Fitting a minibinder to a bacterial cupin

The surface this binder covered, on a bacterial cupin, consisted mainly of a short strand, the loops around it and a stretch near the C-terminus. The 94-residue minibinder met it with two helices and their connecting loop. All structures and binding changes here were computed, not measured.

Target: MAKKIDSPSKVECVGNKPKIIQEYIGLVNSQTTDLSIAQMDSPGGWSEPGQRPEFDEYTLVLNGRLKVETEDEIIYVNKGEAIITYSGEWVRYSTPEKDGAQYVAVCMPAFRPETAHRDDPAVL

Starting binder: GKMTKEQREGQREFQEFLAANQKVAAELVEQLRNGKPANGEYTPEQRRMLIEHYLRVTMQQAKFFYSQNPAAATPENKAEYEEQLRKYEEKLKQ

Computed backbone of the complex, before any changes:
């Protein structure tokens, strides 16, 4: 039986600027474990700690431009483009341009904070 | 003495960070009180997951902010942020 999702659940995301993630499908909103689907609206100049996740992530950029750093390269993902980032590989996302970016991310399996394995910024 | 340019900019950025966190926290409190997930109402387990996620992220958020803004990493600012966290944690658990 099909299940309509009327609205997302909002969860906070770590970054230099506070950001809310809109989780439409996933552990919180729909109690789905196989994958999560969330929409991000990242403001200009936003960045987050790097991570080495235990999930694959599939990101489609709807507006603006997403900067994706890996251990080997920097990749820019523009409106109408997508990127796949793989479990176990280091990645850092940012939206350095003033208009930011709007994008949808699918994580397989569903996103959990404990599986992101974000870098620890304990050194000040 | 007067604050340096770096100290003034760091303090401005901290106040913006604090205000933005207050707005996010208020949205999350409202979500727990009036939000409707895919299943109609948040179950106790979904509520626990939302609260635990907020607390985990909020702890990491401050560390990351200070690492990017060392001039804002003063004992006074840290104390003010932790008091804000304490107040919203109480509201979230109500």
């Amino acid at each position: 039986m099909a299940k309509k999702i009327d609205s997302p659940s909002k969860v906070e995301c770590v970054g230099n600027k506070p950001k809310i993630i809109q989780e439409y499908i996933g552990l919180v909103n729909s109690q789905t474990t196989d994958l999560s689907i969330a929409q991000m609206d990242s403001p200009g100049g936003w960045s987050e700690p790097g991570q080495r996740p235990e999930f694959d992530e599939y990101t489609l950029v709807l507006n603006g431009r997403l900067k994706v750093e890996t251990e080997d390269e920097i990749i820019y993902v523009n409106k109408g483009e997508a990127i796949i980032t793989y479990s176990g590989e280091w990645v850092r996302y940012s939206t350095p341009e003033k208009d930011g970016a709007q994008y949808v991310a699918v994580c397989m399996p569903a996103f959990r904070p404990e599986t992101a394995h974000r870098d620890d910024p304990a050194v000040l | 003495g007067k604050m340096t340019k770096e100290q003034r900019e760091g303090q401005r950025e901290f106040q913006e960070f604090l205000a933005a966190n207050q707005k996010v926290a208020a949205e999350l409190v409202e979500q727990l009180r009036n939000g409707k997930p895919a299943n109609g109402e948040y179950t106790p387990e979904q509520r626990r997951m939302l609260i635990e996620h907020y607390l985990r992220v909020t702890m990491q958020q401050a560390k990351f902010f200070y690492s990017q803004n060392p001039a804002a990493a003063t004992p006074e600012n840290k104390a003010e942020y932790e008091e804000q966290l304490r107040k919203y944690e109480e509201k979230l658990k109500q």

At the start, the binder's first helix lay against target Lys10, Glu12, Pro18 and Ile20, and its loop reached Ser7 and Ser9. The second helix ran from target Val28, past Val14 and Gly15, to Pro121. Each mutant was compared with the working design, the best one up to that point.

1. The binder was changed by Glu27→Trp + Gln60→Val, and what followed was a large impairment of predicted binding. Glu27, in the first helix, had formed a salt bridge with target Lys10, while Gln60, in the second, had rested on Val14. Tryptophan removed the charge and added bulk, but the mutant could not be placed reliably, so the cause remained uncertain.

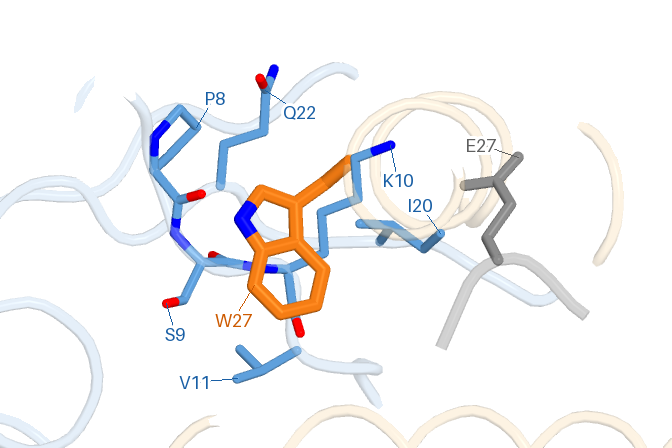
Glu27→Trp near target Lys10 and Ile20, with the mutant laid onto the earlier pose, the old side chain gray, the new one orange and target residues blue. Throughout, dashed lines are the polar contacts of just the one model drawn; the discussion ignores those that don't recur across predictions.

2. On a quick look, Ala20→Ile + Phe64→Met seemed to hurt predicted binding. In the first helix, Ile20 only grazed target Pro18, which alanine had sat against. In the second, Met64 kept target Gly15 and Asn16 but traded Ser47, Glu48 and Pro49 for Pro121. Binder Gln61 also lost its hydrogen bond to the Gly15 backbone. Neither change could be blamed alone.

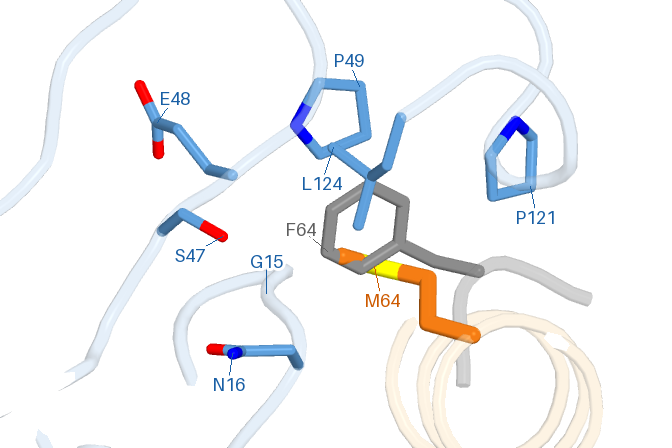
Phe64→Met among target Gly15, Asn16, Pro49 and Pro121.

3. Gln61→Met, compared with the working design, produced far looser predicted binding. From the second helix, the glutamine had hydrogen-bonded to the backbone of target Gly15. Methionine is similar in length but lacks the amide, so losing that bond was a plausible cause, although the model found no dependable arrangement for this complex.

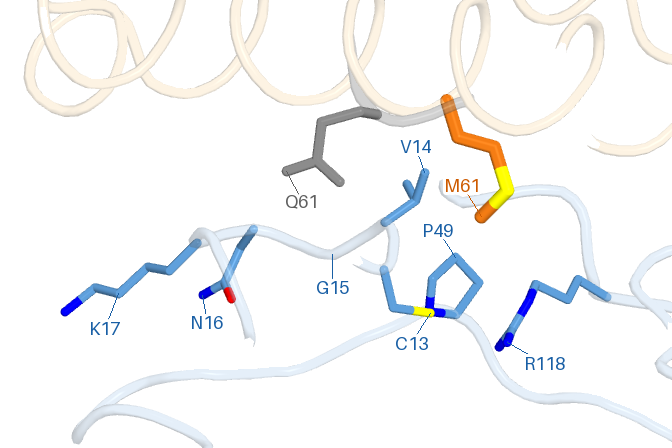
Gln61→Met beside target Val14, Gly15 and Asn16.

4. As for Asn21→Leu + Ser67→Tyr, the pair weakened predicted affinity. Leucine in the first helix, like asparagine, hardly reached target Glu12 or Pro18. Tyr67, late in the second helix, added Ala122 to the serine's contact with Pro121. Elsewhere, binder Lys63 gained a salt bridge to target Asp120 and binder Met49 left Val28. These contacts did not clearly explain the decline.

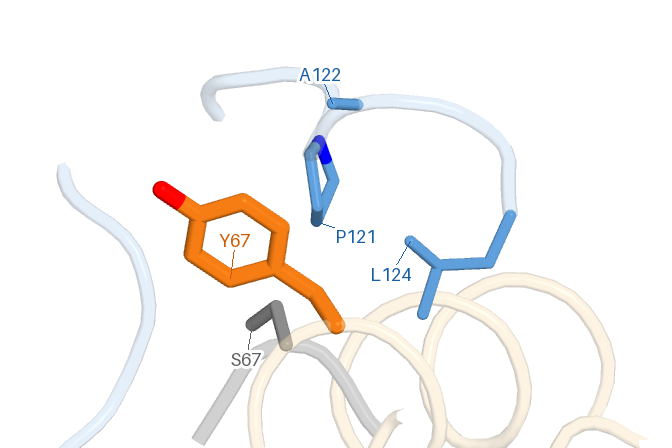
Ser67→Tyr beside target Pro121, Ala122 and Leu124.

5. Adding Gln46→Phe + Ser67→Asn was expected to make binding much weaker. Early in the second helix, Gln46 had hydrogen-bonded to the backbone of target Val28. Phenylalanine leaned on Leu27 and Val28 without that bond, and binder Met49 lost both, suggesting that the ring displaced its neighbour. Position 67 also shifted from target Pro121 to Leu124 and may have contributed.

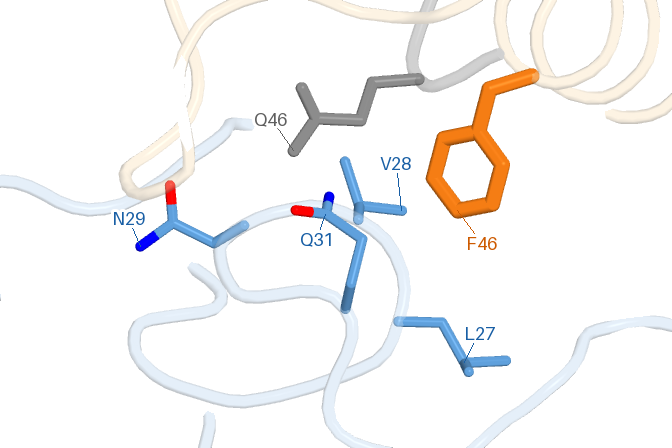
Gln46→Phe beside target Leu27, Val28 and Gln31.

6. Once Asn21→Arg + Tyr54→Phe was made, the predicted interaction was strengthened. The long, positive arginine formed a salt bridge with target Glu12, which asparagine had only brushed. In the second helix, Tyr54 had also skimmed Glu12, whereas phenylalanine made no lasting contact. The new bridge was the likeliest benefit, though it was not isolated, and binder Glu27 lost its own bridge to Lys10. Both changes entered the working design.

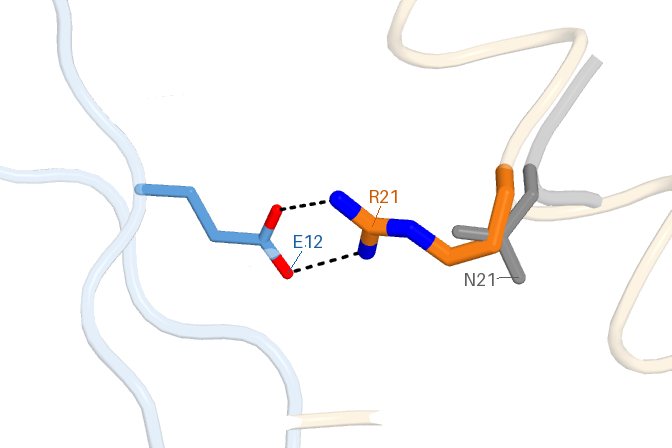
Asn21→Arg beside target Glu12, with the old binder laid onto the new pose.

7. The binder was next changed by Leu50→Ser + Ser67→Lys, with essentially no net effect on predicted binding. In the second helix, the small serine gave up most of leucine's contact with target Val28, while Lys67 touched Ala122 as Ser67 now did. New contacts from binder Gln31 to Ser9 and binder Val57 to Cys13 may have compensated. The working design stayed as it was.

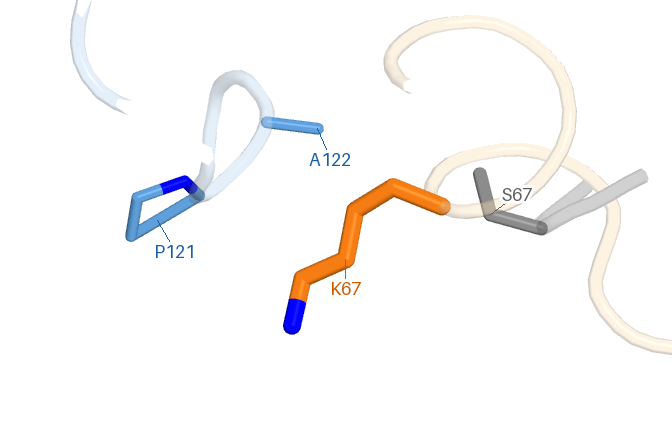
Ser67→Lys beside target Pro121 and Ala122.

8. At a glance, Phe64→Ile seemed to help predicted binding. In the working design, phenylalanine had lain against target Asn16 and Pro121; isoleucine met Gly15, Pro121 and Leu124. A compact, branched hydrophobic group perhaps fitted between these loops better than a ring, even though binder Val57 lost Val14. This single change was carried forward.

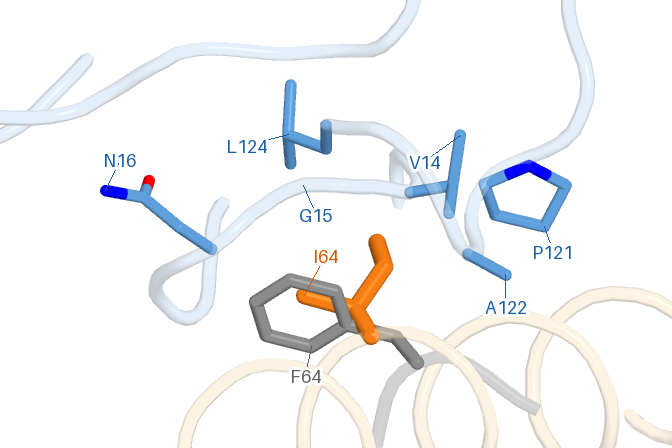
Phe64→Ile among target Gly15, Asn16, Pro121 and Leu124.

9. Ala38→Asn + Gln60→Leu, set against the working design, gave looser predicted binding. In the binder's loop, Ala38 had made a backbone-to-backbone hydrogen bond with target Asn29 and nestled against Ser30. Asparagine lost both and touched Lys3 instead. Leu60 kept the glutamine's contacts with Val14 and Pro121, so the loop was the likelier, though unproven, source of trouble.

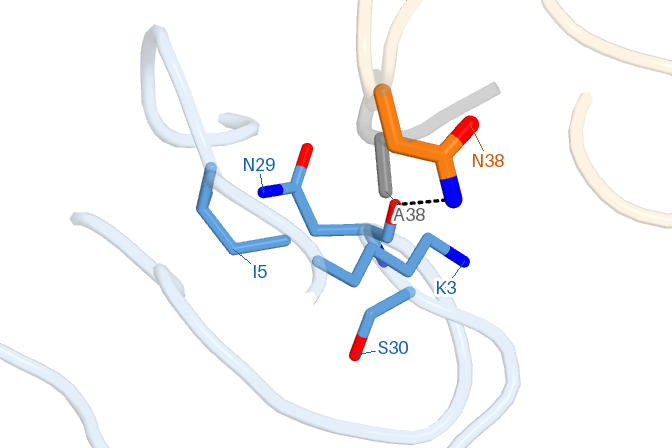
Ala38→Asn near target Lys3, Asn29 and Ser30.

10. Turning to Glu27→Asp + Gln60→Glu, this pair improved predicted affinity. Neither the old nor the new acid at position 27 held a stable contact with the target. Glu60 stayed against target Pro121 but let go of Val14. The added negative charge might have mattered, but the contacts did not explain the gain. Both changes joined the working design.

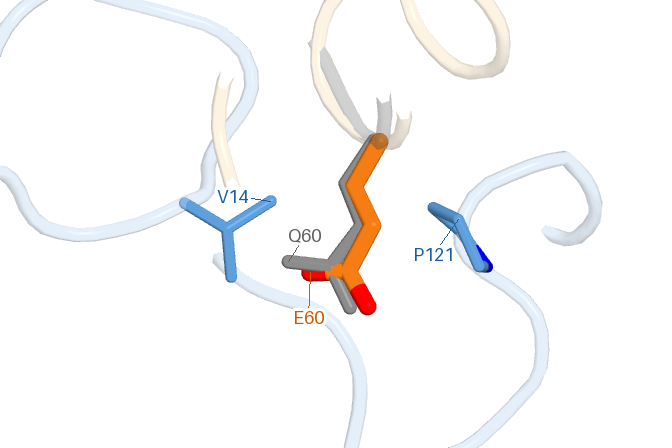
Gln60→Glu beside target Val14 and Pro121.

11. Adding Lys36→Asn was predicted to make binding weaker. This loop lysine had used its backbone to hydrogen-bond with target Ser7, whereas asparagine bonded to the backbone of Asn29. Binder Pro37 and Ala38 then lost their hold on Asn29 and Ser30. The new bond apparently came at the cost of the whole loop's seating.

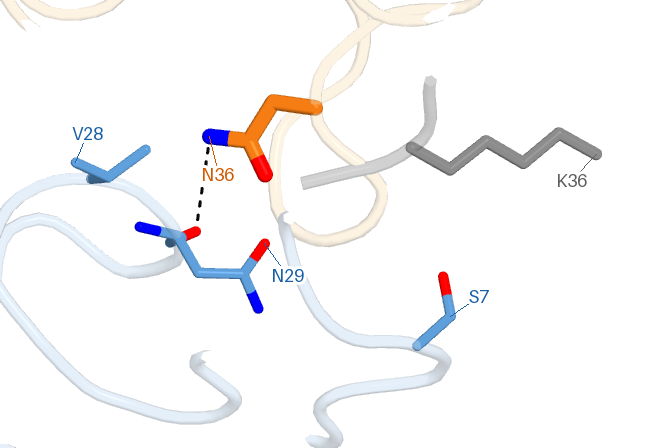
Lys36→Asn near target Ser7, Val28 and Asn29.

12. With Gln61→Met + Ser67→Glu in place, the modelled interaction was undermined. Met61 lay against target Val14 and Gly15 but lacked the glutamine's hydrogen bond to the Gly15 backbone. Glu67 scarcely reached Ala122, whose backbone the serine now bonded to. Either loss could have mattered, and the first agreed with the earlier result for methionine alone.

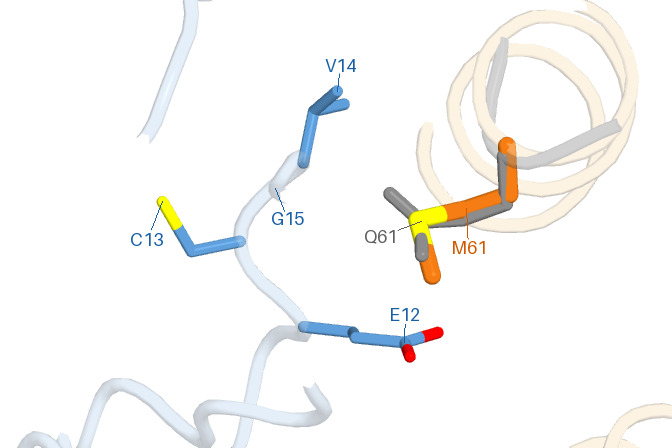
Gln61→Met beside target Val14 and Gly15.

13. The binder was changed by Lys36→Leu, and predicted binding was impaired. The backbone hydrogen bond to target Ser7 disappeared, leucine made only glancing contact with Ser9 and Asn29, and binder Pro37 again left Asn29. Since a polar and a hydrophobic replacement shared these losses, lysine probably helped position the loop.

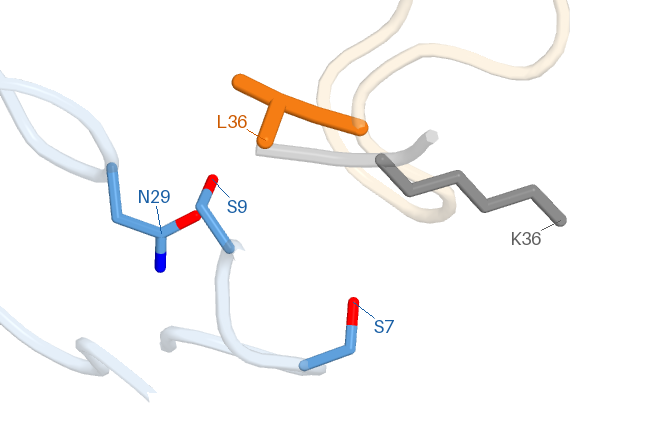
Lys36→Leu near target Ser7, Ser9 and Asn29.

14. On a brief look, Pro37→Glu + Ser67→Ala seemed to hurt predicted binding. Proline had rested on target Asn29, but glutamate found no steady partner, and binder Lys36 and Ala38 lost their backbone bonds to Ser7 and Asn29. Proline's rigidity may have kept that loop in shape. However, Ala67 also gave up the hydrogen bond to Ala122, so the blame could not be divided.

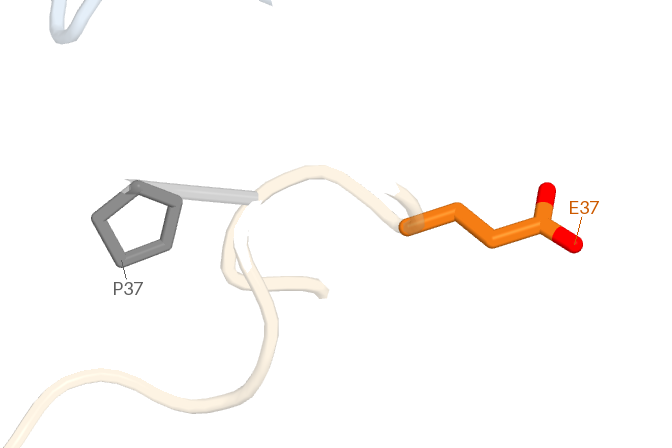
Close-up of Pro37→Glu, with the old binder laid onto the new pose and no target residue near enough to be drawn.

15. Arg21→Leu + Phe54→Leu, compared with the working design, produced far looser predicted binding. Leu21 lost the salt bridge to target Glu12 and made no lasting contact, while Leu54 came only faintly into touch with Glu12. Binder Ser67 also lost its bond to Ala122. The result supported a role for the arginine, though position 54 had again changed with it.

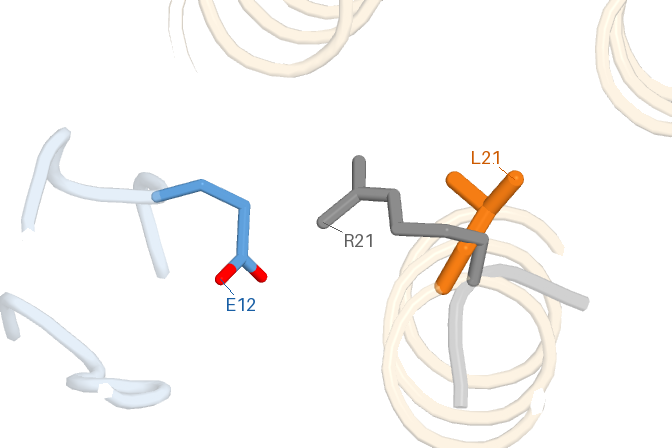
Arg21→Leu beside target Glu12.

16. As for Leu50→Phe, it greatly weakened predicted affinity. The ring kept leucine's contact with target Val28 and reached Ser9 as well, while binder Met49 lost Val28. Met49 had also lost that contact in the neutral Ser50 mutant, so this loss alone was a poor explanation. More likely, the site had too little room for a ring.

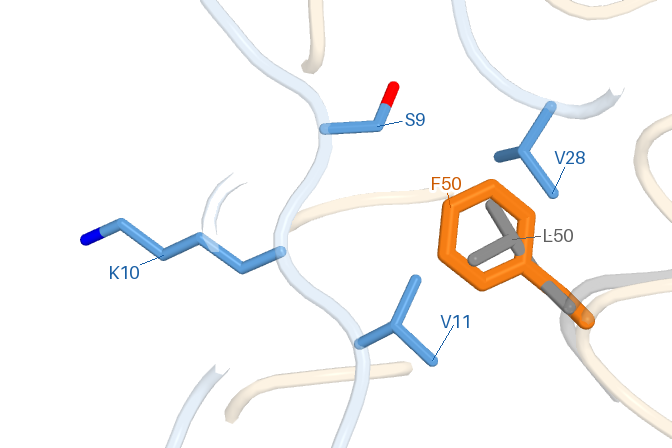
Leu50→Phe among target Ser9, Val11 and Val28.

The best design overall was mutant 10, which carried Asn21→Arg + Glu27→Asp + Tyr54→Phe + Gln60→Glu + Phe64→Ile. Its interface was modelled with confidence, and its predicted binding was far better than the starting binder's.

Final binder: GKMTKEQREGQREFQEFLAARQKVAADLVEQLRNGKPANGEYTPEQRRMLIEHFLRVTMEQAKIFYSQNPAAATPENKAEYEEQLRKYEEKLKQ

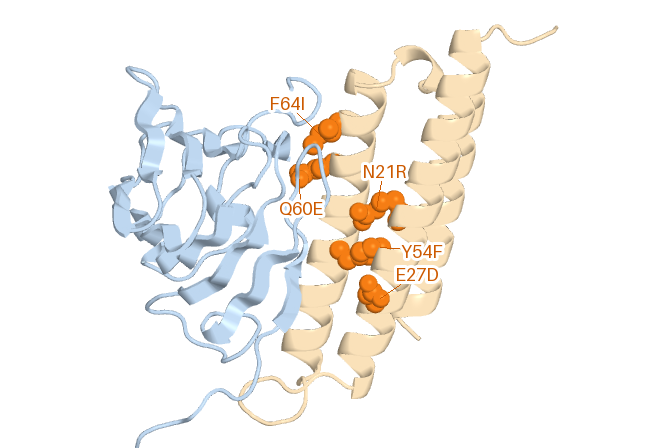
The whole final complex, with the target pale blue, the binder pale orange and side chains that differ from the start as orange spheres.

So what did this target want? The predictions favored polar anchors on the binder: a long, positive Arg21 opposite target Glu12, and glutamine amides at 61 and 46 for the exposed backbone of Gly15 and Val28. They favored keeping the Lys36, Pro37 and Ala38 loop against target Ser7, Asn29 and Ser30. Binder Gln31, Tyr42 and His53 also hydrogen-bonded to the target strand, but were never varied.

For packing, the predictions favored a compact isoleucine at binder position 64, near target Gly15 and Pro121, and leucine or perhaps something smaller at 50, beside Val28. Ser67 offered a hydrogen bond to target Ala122, though it was never changed alone, and Asp27, Phe54 and Glu60 were likewise supported only in pairs. The things to avoid, by these predictions, were a bulky ring at 50, disturbance of the loop, and hydrophobic replacements for the polar anchors.